Scientist: What surface does the binder cover on this DUF1450 domain-containing protein from Bacillaceae?

Target: MQVLTIEICGNNELSWEEGWLDKIRMLGLQKGLEVQIDVNECHDLCSECMMYPYLIVERHVLMADSIPELYQRLVRYLDEKLSQASRREGDEHA

Starting design, an 88-residue minibinder: SRLVREILRLFRELLRVEKEIARIQLRARREGREPSRRERRRLRELQAEARVLQREVLRLRRRVSRDVQREIIATMKREHAEMLASLQ

Colleague: Short helices and neighbouring loops, where the target's Met50, Met51 and Trp16 lie among polar and acidic residues. All structures and outcomes here are computed predictions, with no experimental check. Each variant is compared with the parent sequence, the best binder so far.

Scientist: The binder's Gln69 rests on target Trp16, and its Met76 on target Met50 and Met51. Would Gln69His with Met76Phe be an upgrade?

Colleague: No, a large predicted downgrade. No reliable binding arrangement emerges. Either ring might fit poorly where a flexible chain sat.

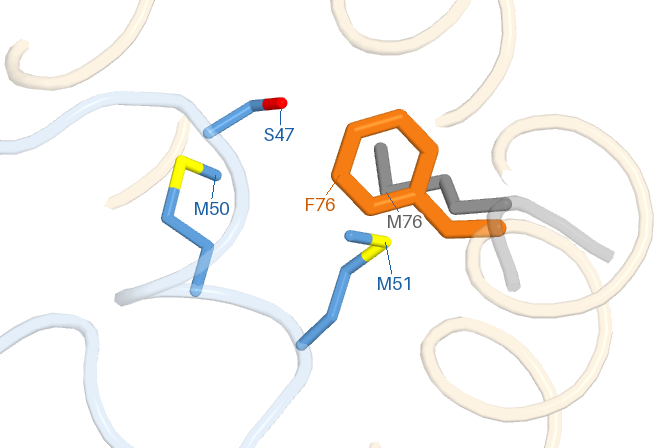
Met76Phe beside target Ser47, Met50 and Met51, with the old side chain gray, the new one orange and target residues blue. Each close-up shows one of several predicted models, with close polar atoms joined by dashes; the text goes by what most predictions agree on, which may be fewer bonds.

Scientist: Binder Arg62 grazes target Asn11 and Glu41. Does Arg62Glu, with Gln69Arg at the Trp16 contact, improve binding?

Colleague: No, predicted binding declines sharply, again without a dependable placement. Both variants alter Gln69, which suggests it is sensitive, though neither isolates it.

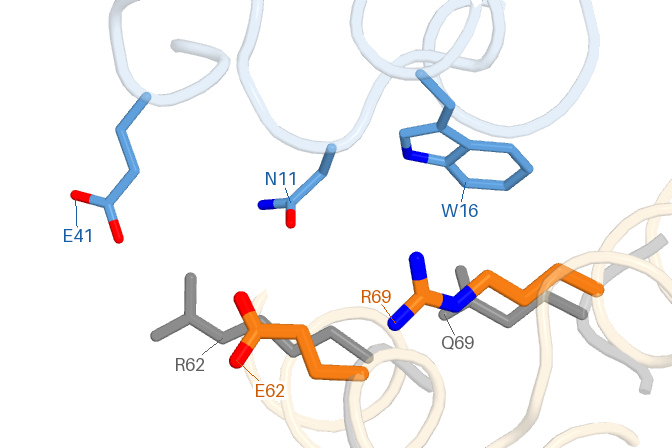
Gln69Arg and Arg62Glu with target Asn11, Trp16 and Glu41.

Scientist: Binder Arg61 hydrogen-bonds to the target backbone at Asn11 and Met50, while His80 lies against target Glu48 and Met51. Do Arg61Phe and His80Tyr tend to improve or spoil binding?

Colleague: They spoil it badly in the prediction. Tyr80 and Arg62 gain hydrogen bonds to target Glu48 and Asn11 respectively. But Phe61 contacts target Trp16 instead of bonding to backbone, probably the costly change. Binder Arg55 also loses its salt bridge to target Asp44, and Met76 leaves target Met50.

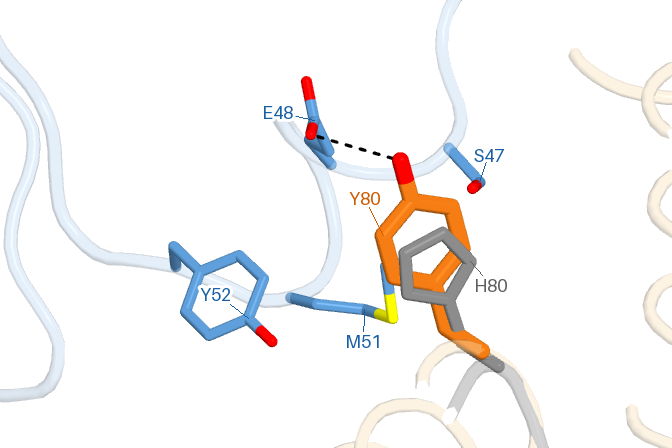
His80Tyr with target Ser47, Glu48, Met51 and Tyr52.

Scientist: Binder Gln54 bonds to the backbone of target Leu45 and touches Met50. Is Gln54Met worth keeping, along with Arg61Met at the other backbone contact?

Colleague: No, modelled binding declines. Met54 retains only target Met50, Met61 has no stable partner, and the Arg55 salt bridge goes, although binder Ile73 reaches target Trp16. Methionine cannot donate arginine's hydrogen bonds, which may explain the drop.

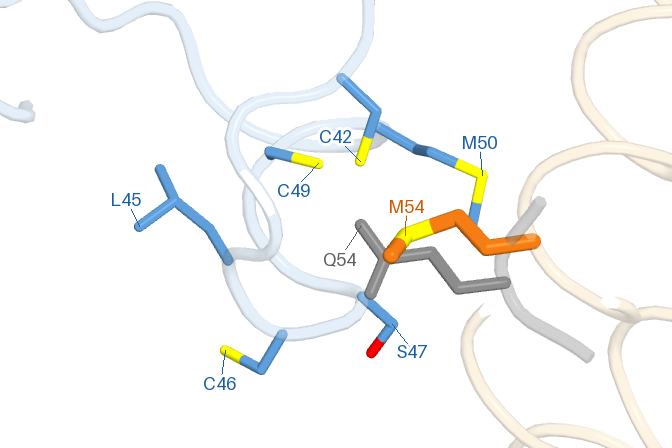
Gln54Met with target Cys42, Leu45, Cys46, Ser47, Cys49 and Met50.

Scientist: Is binding preserved with Gln54Tyr and His80Phe, replacing the residues against target Leu45 and Glu48?

Colleague: Yes, essentially preserved in the prediction, so neither is retained. Tyr54 covers target Leu45, Cys49 and Met50, and Phe80 covers Ser47, Glu48 and Met51. Extra packing may offset the lost backbone bond.

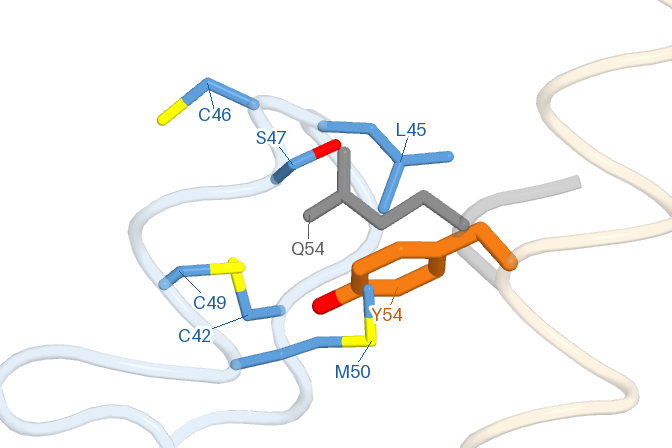
Gln54Tyr with target Leu45, Cys49, Met50 and their neighbours.

Scientist: Binder Leu58 sits against target Asn11 and Met50. Would Leu58Met be an upgrade, together with Arg62Glu at the glancing Asn11 contact?

Colleague: More of a computed wash, so the parent sequence stays. Met58 keeps both contacts and Glu62 hydrogen-bonds to target Asn11. Since Glu62 is tolerated here, Gln69Arg looks the likelier cause of that earlier drop.

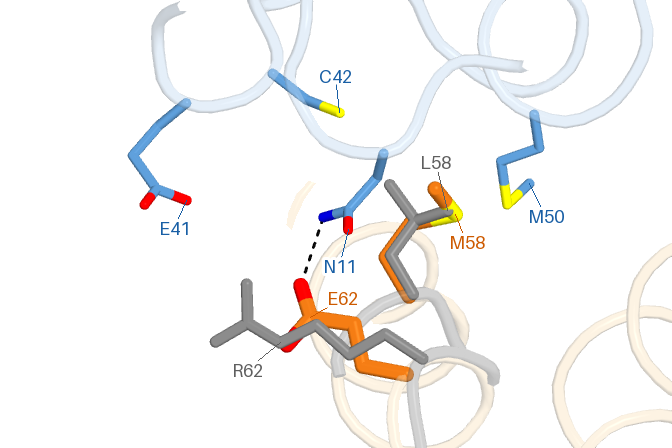
Leu58Met and Arg62Glu with target Asn11, Glu41, Cys42 and Met50.

Scientist: Binder Glu18 hydrogen-bonds to target Ser47, including its backbone. Does Glu18Ala, with Leu58Val beside target Asn11 and Met50, improve binding?

Colleague: No, predicted binding falls steeply, and the binder has no convincing position. Alanine cannot make those bonds and valine has less reach; either could be responsible.

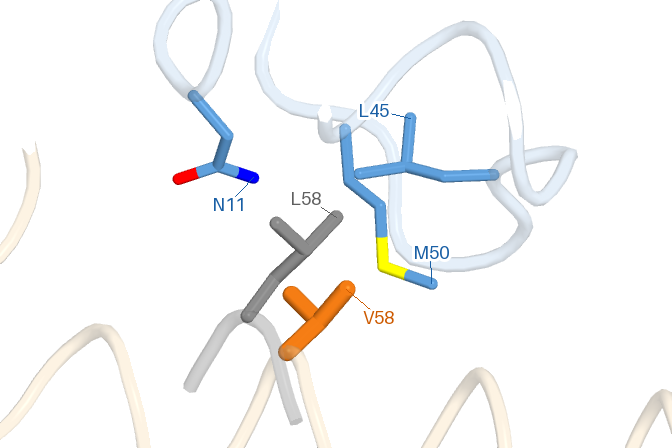
Leu58Val with target Asn11, Leu45 and Met50.

Scientist: Binder Leu14 brushes target Ser47 and Met50, and Arg66 lies on target Trp16. Do Leu14Met and Arg66Ala help or spoil binding?

Colleague: They are expected to spoil it. Met14 settles against both its neighbours, but Ala66 hardly reaches the tryptophan. Binder Phe11 loses target Met50, and the Gln54 backbone bond and Arg55 salt bridge disappear. Uncovering the tryptophan or crowding near Met50 could account for this.

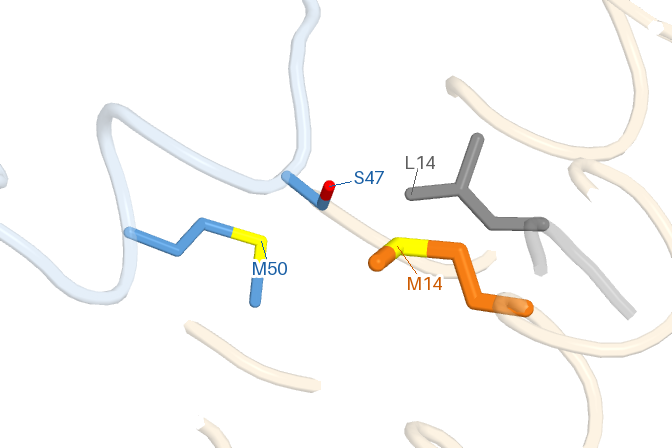
Leu14Met with target Ser47 and Met50.

Scientist: Binder Arg51 touches target Asp44. Is Arg51Phe worth adopting, with Arg61Lys at the bonds to target Asn11 and Met50?

Colleague: No, modelled binding declines greatly, with no trustworthy docking. Lysine keeps the charge but may not bridge two backbone sites as arginine's branched tip does. Phenylalanine may also suit the acidic neighbour poorly.

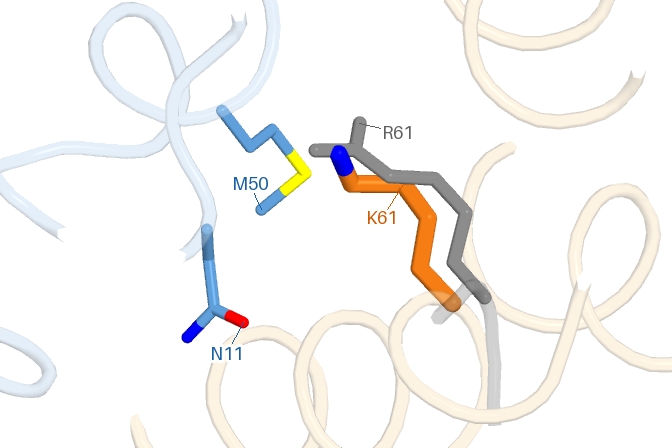
Arg61Lys with target Asn11 and Met50.

Scientist: Binder Lys77 lies along target Met51 and Tyr52. Is binding preserved with Lys77His, plus Gln54Leu at the Leu45 backbone contact?

Colleague: No, the prediction has it reduced. Leu54 touches only target Met50, His77 only target Tyr52, and the Arg55 salt bridge is lost. Thinner coverage at both sites is a plausible cause.

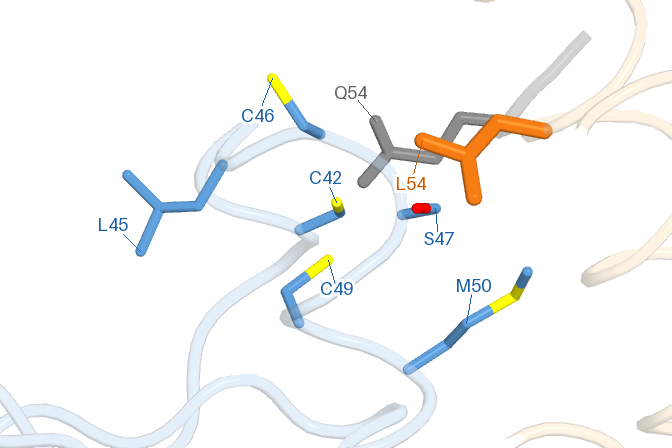
Gln54Leu with target Leu45, Met50 and their neighbours.

Scientist: At those same contacts, would Gln54Ile and Lys77Arg be an upgrade?

Colleague: Yes, a predicted upgrade, and this becomes the parent sequence. Ile54 nestles against target Cys46, Ser47 and Met50. Arg77 keeps target Met51 and Tyr52 and adds a hydrogen bond to the Asp65 backbone. Isoleucine's early branching and arginine's reach may both contribute.

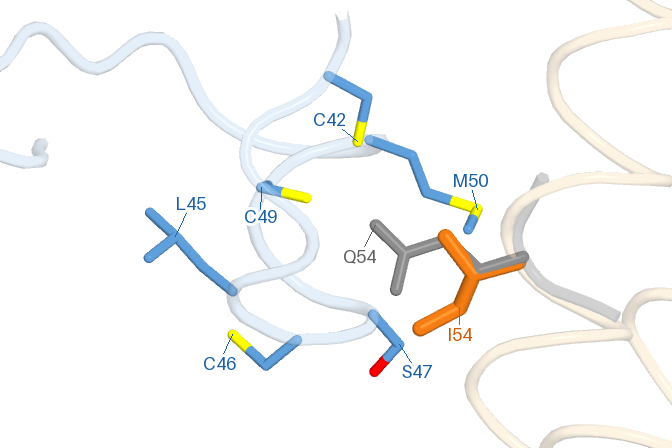
Gln54Ile with target Cys46, Ser47, Met50 and their neighbours.

Scientist: Binder Phe11 covers target Met50 and Met51. Does Phe11His improve binding, with Arg77Lys reversing the change near target Asp65?

Colleague: No, computed binding declines heavily. His11 only skims target Met50, which binder Met76 also leaves, and Lys77 lacks the backbone bond. A smaller, polar ring probably suits the greasy methionines poorly.

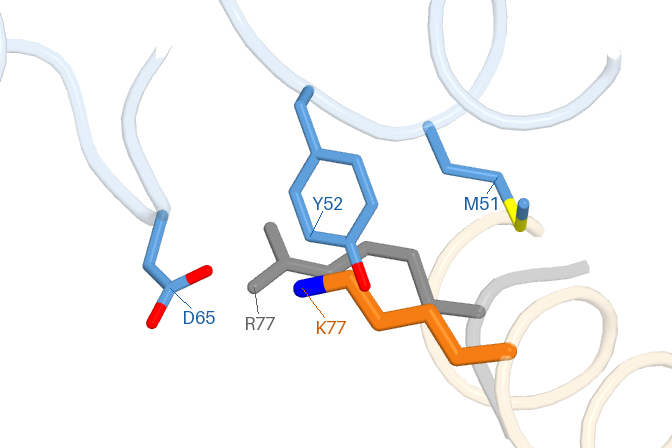
Arg77Lys with target Met51, Tyr52 and Asp65.

Scientist: Binder Leu58 now touches target Asn11 and Cys42. Does Leu58Tyr, with the same Arg77Lys, tend to improve or spoil binding?

Colleague: It seems to do neither in the prediction, so both are left out. Tyr58 contacts target Asn11, Cys49 and Met50, bonding to the backbone of the last two, and Glu18 gains contact with target Ser47. These gains may offset Lys77's missing bond, or Phe11His may have caused most of the previous loss.

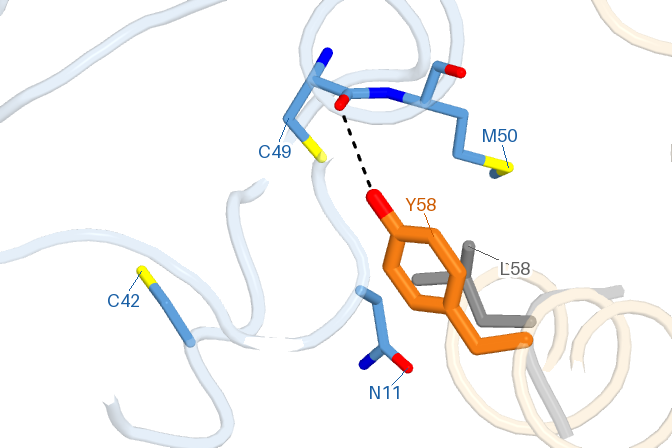
Leu58Tyr with target Asn11, Cys42, Cys49 and Met50.

Scientist: Are Glu18Asp, at the bond to target Ser47, and His80Met, against target Glu48 and Met51, worth keeping?

Colleague: Not especially; predicted binding barely changes. Asp18 keeps the bond, suggesting a shorter acid suffices. Met80 touches only target Met51, and Met76 loses target Met50, at little apparent cost.

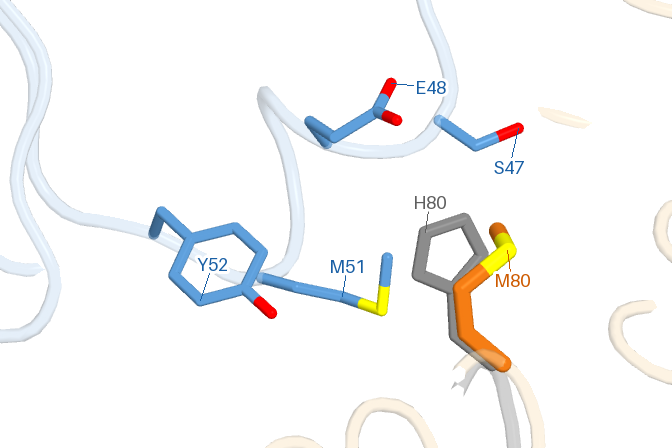
His80Met with target Ser47, Glu48, Met51 and Tyr52.

Scientist: Is binding preserved with Arg66His, on target Trp16, and His80Tyr, against target Glu48 and Met51?

Colleague: Preserved and improved, as modelled, giving a new parent sequence. His66 stays on the tryptophan, and Tyr80 keeps its packing while hydrogen-bonding to Glu48, though Met76 loses target Met50. The tyrosine hydroxyl plausibly helps, but histidine may too. This further implicates Arg61Phe in the earlier variant containing Tyr80.

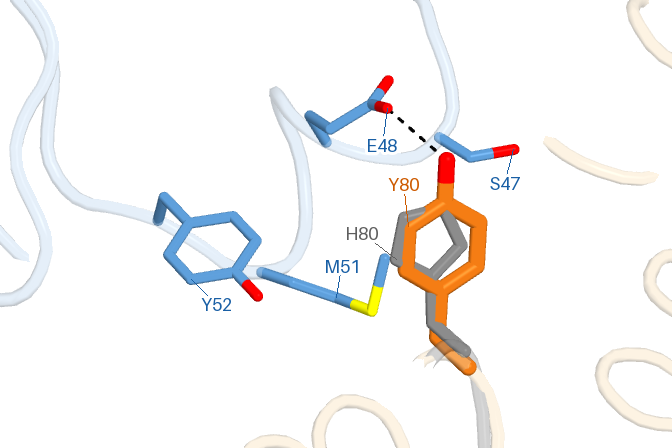
His80Tyr with target Ser47, Glu48, Met51 and Tyr52.

Scientist: Binder Glu18 bonds to target Ser47, and Met76 now touches only target Met51. Would Glu18Gln with Met76Tyr be an upgrade?

Colleague: No, a major predicted downgrade. Gln18 scarcely meets the serine. Tyr76 keeps its contact, but binder Phe11 loses target Met51 and Val57 loses target Met50. The missing charge may weaken the hydrogen bond, or the ring may disturb neighbouring packing.

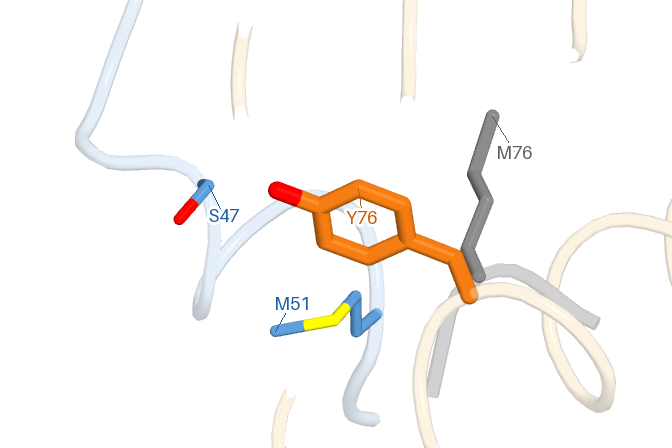
Met76Tyr with target Ser47 and Met51.

Scientist: Binder Val52 and Glu56 have no consistent target contact. Do Val52Glu and Glu56Arg improve binding?

Colleague: No, computed binding is on a par, and the parent sequence stands. Neither new residue engages the target, presumably why little changes.

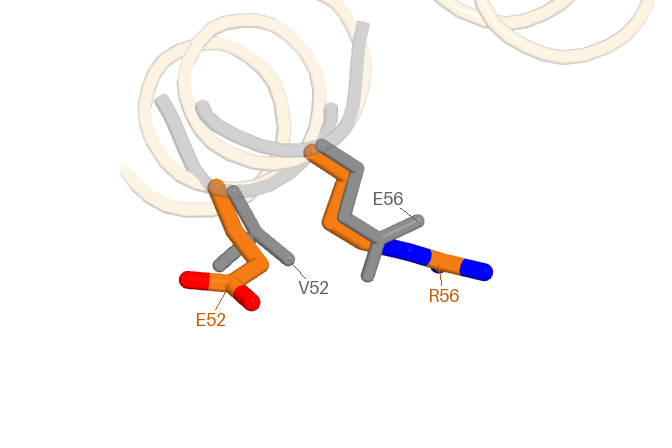
Val52Glu and Glu56Arg, with no target residue near enough to draw.

Scientist: Which design is best overall?

Colleague: The one carrying Gln54Ile, Arg66His, Lys77Arg and His80Tyr. It is predicted to bind far better than the start, with a confidently modelled interface.

Final design: SRLVREILRLFRELLRVEKEIARIQLRARREGREPSRRERRRLRELQAEARVLIREVLRLRRRVSHDVQREIIATMRREYAEMLASLQ

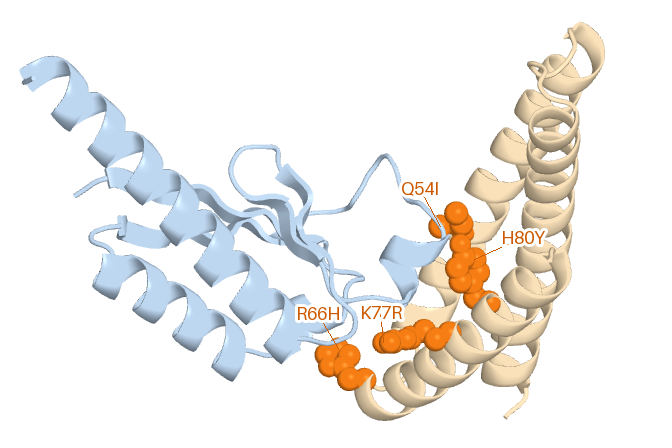
The final complex, with the target pale blue, the binder pale orange and side chains differing from the start as orange spheres.

Scientist: What does this target want from a binder?

Colleague: The predictions favor nonpolar cover for the target's Met50 and Met51, from binder Phe11, Ile54, Val57, Leu58, Ile73 and Met76. Position 58 also appears to accept methionine or tyrosine. They favor enclosing target Trp16 with binder His66, Gln69 and Arg70, the last forming a salt bridge to target Glu17.

Around that packing, they favor hydrogen bonds: Arg61 to the target backbone at Asn11 and Met50, an acid at binder position 18 to target Ser47, Arg77 to the target's Asp65 backbone, and Tyr80 to target Glu48.

Because replacements come in pairs, individual blame remains an inference. Still, the predictions argue against replacing binder Arg61 or Gln69, removing the acid at 18, putting histidine at 11 or an aromatic ring at 76, and shrinking 58 to valine or 66 to alanine.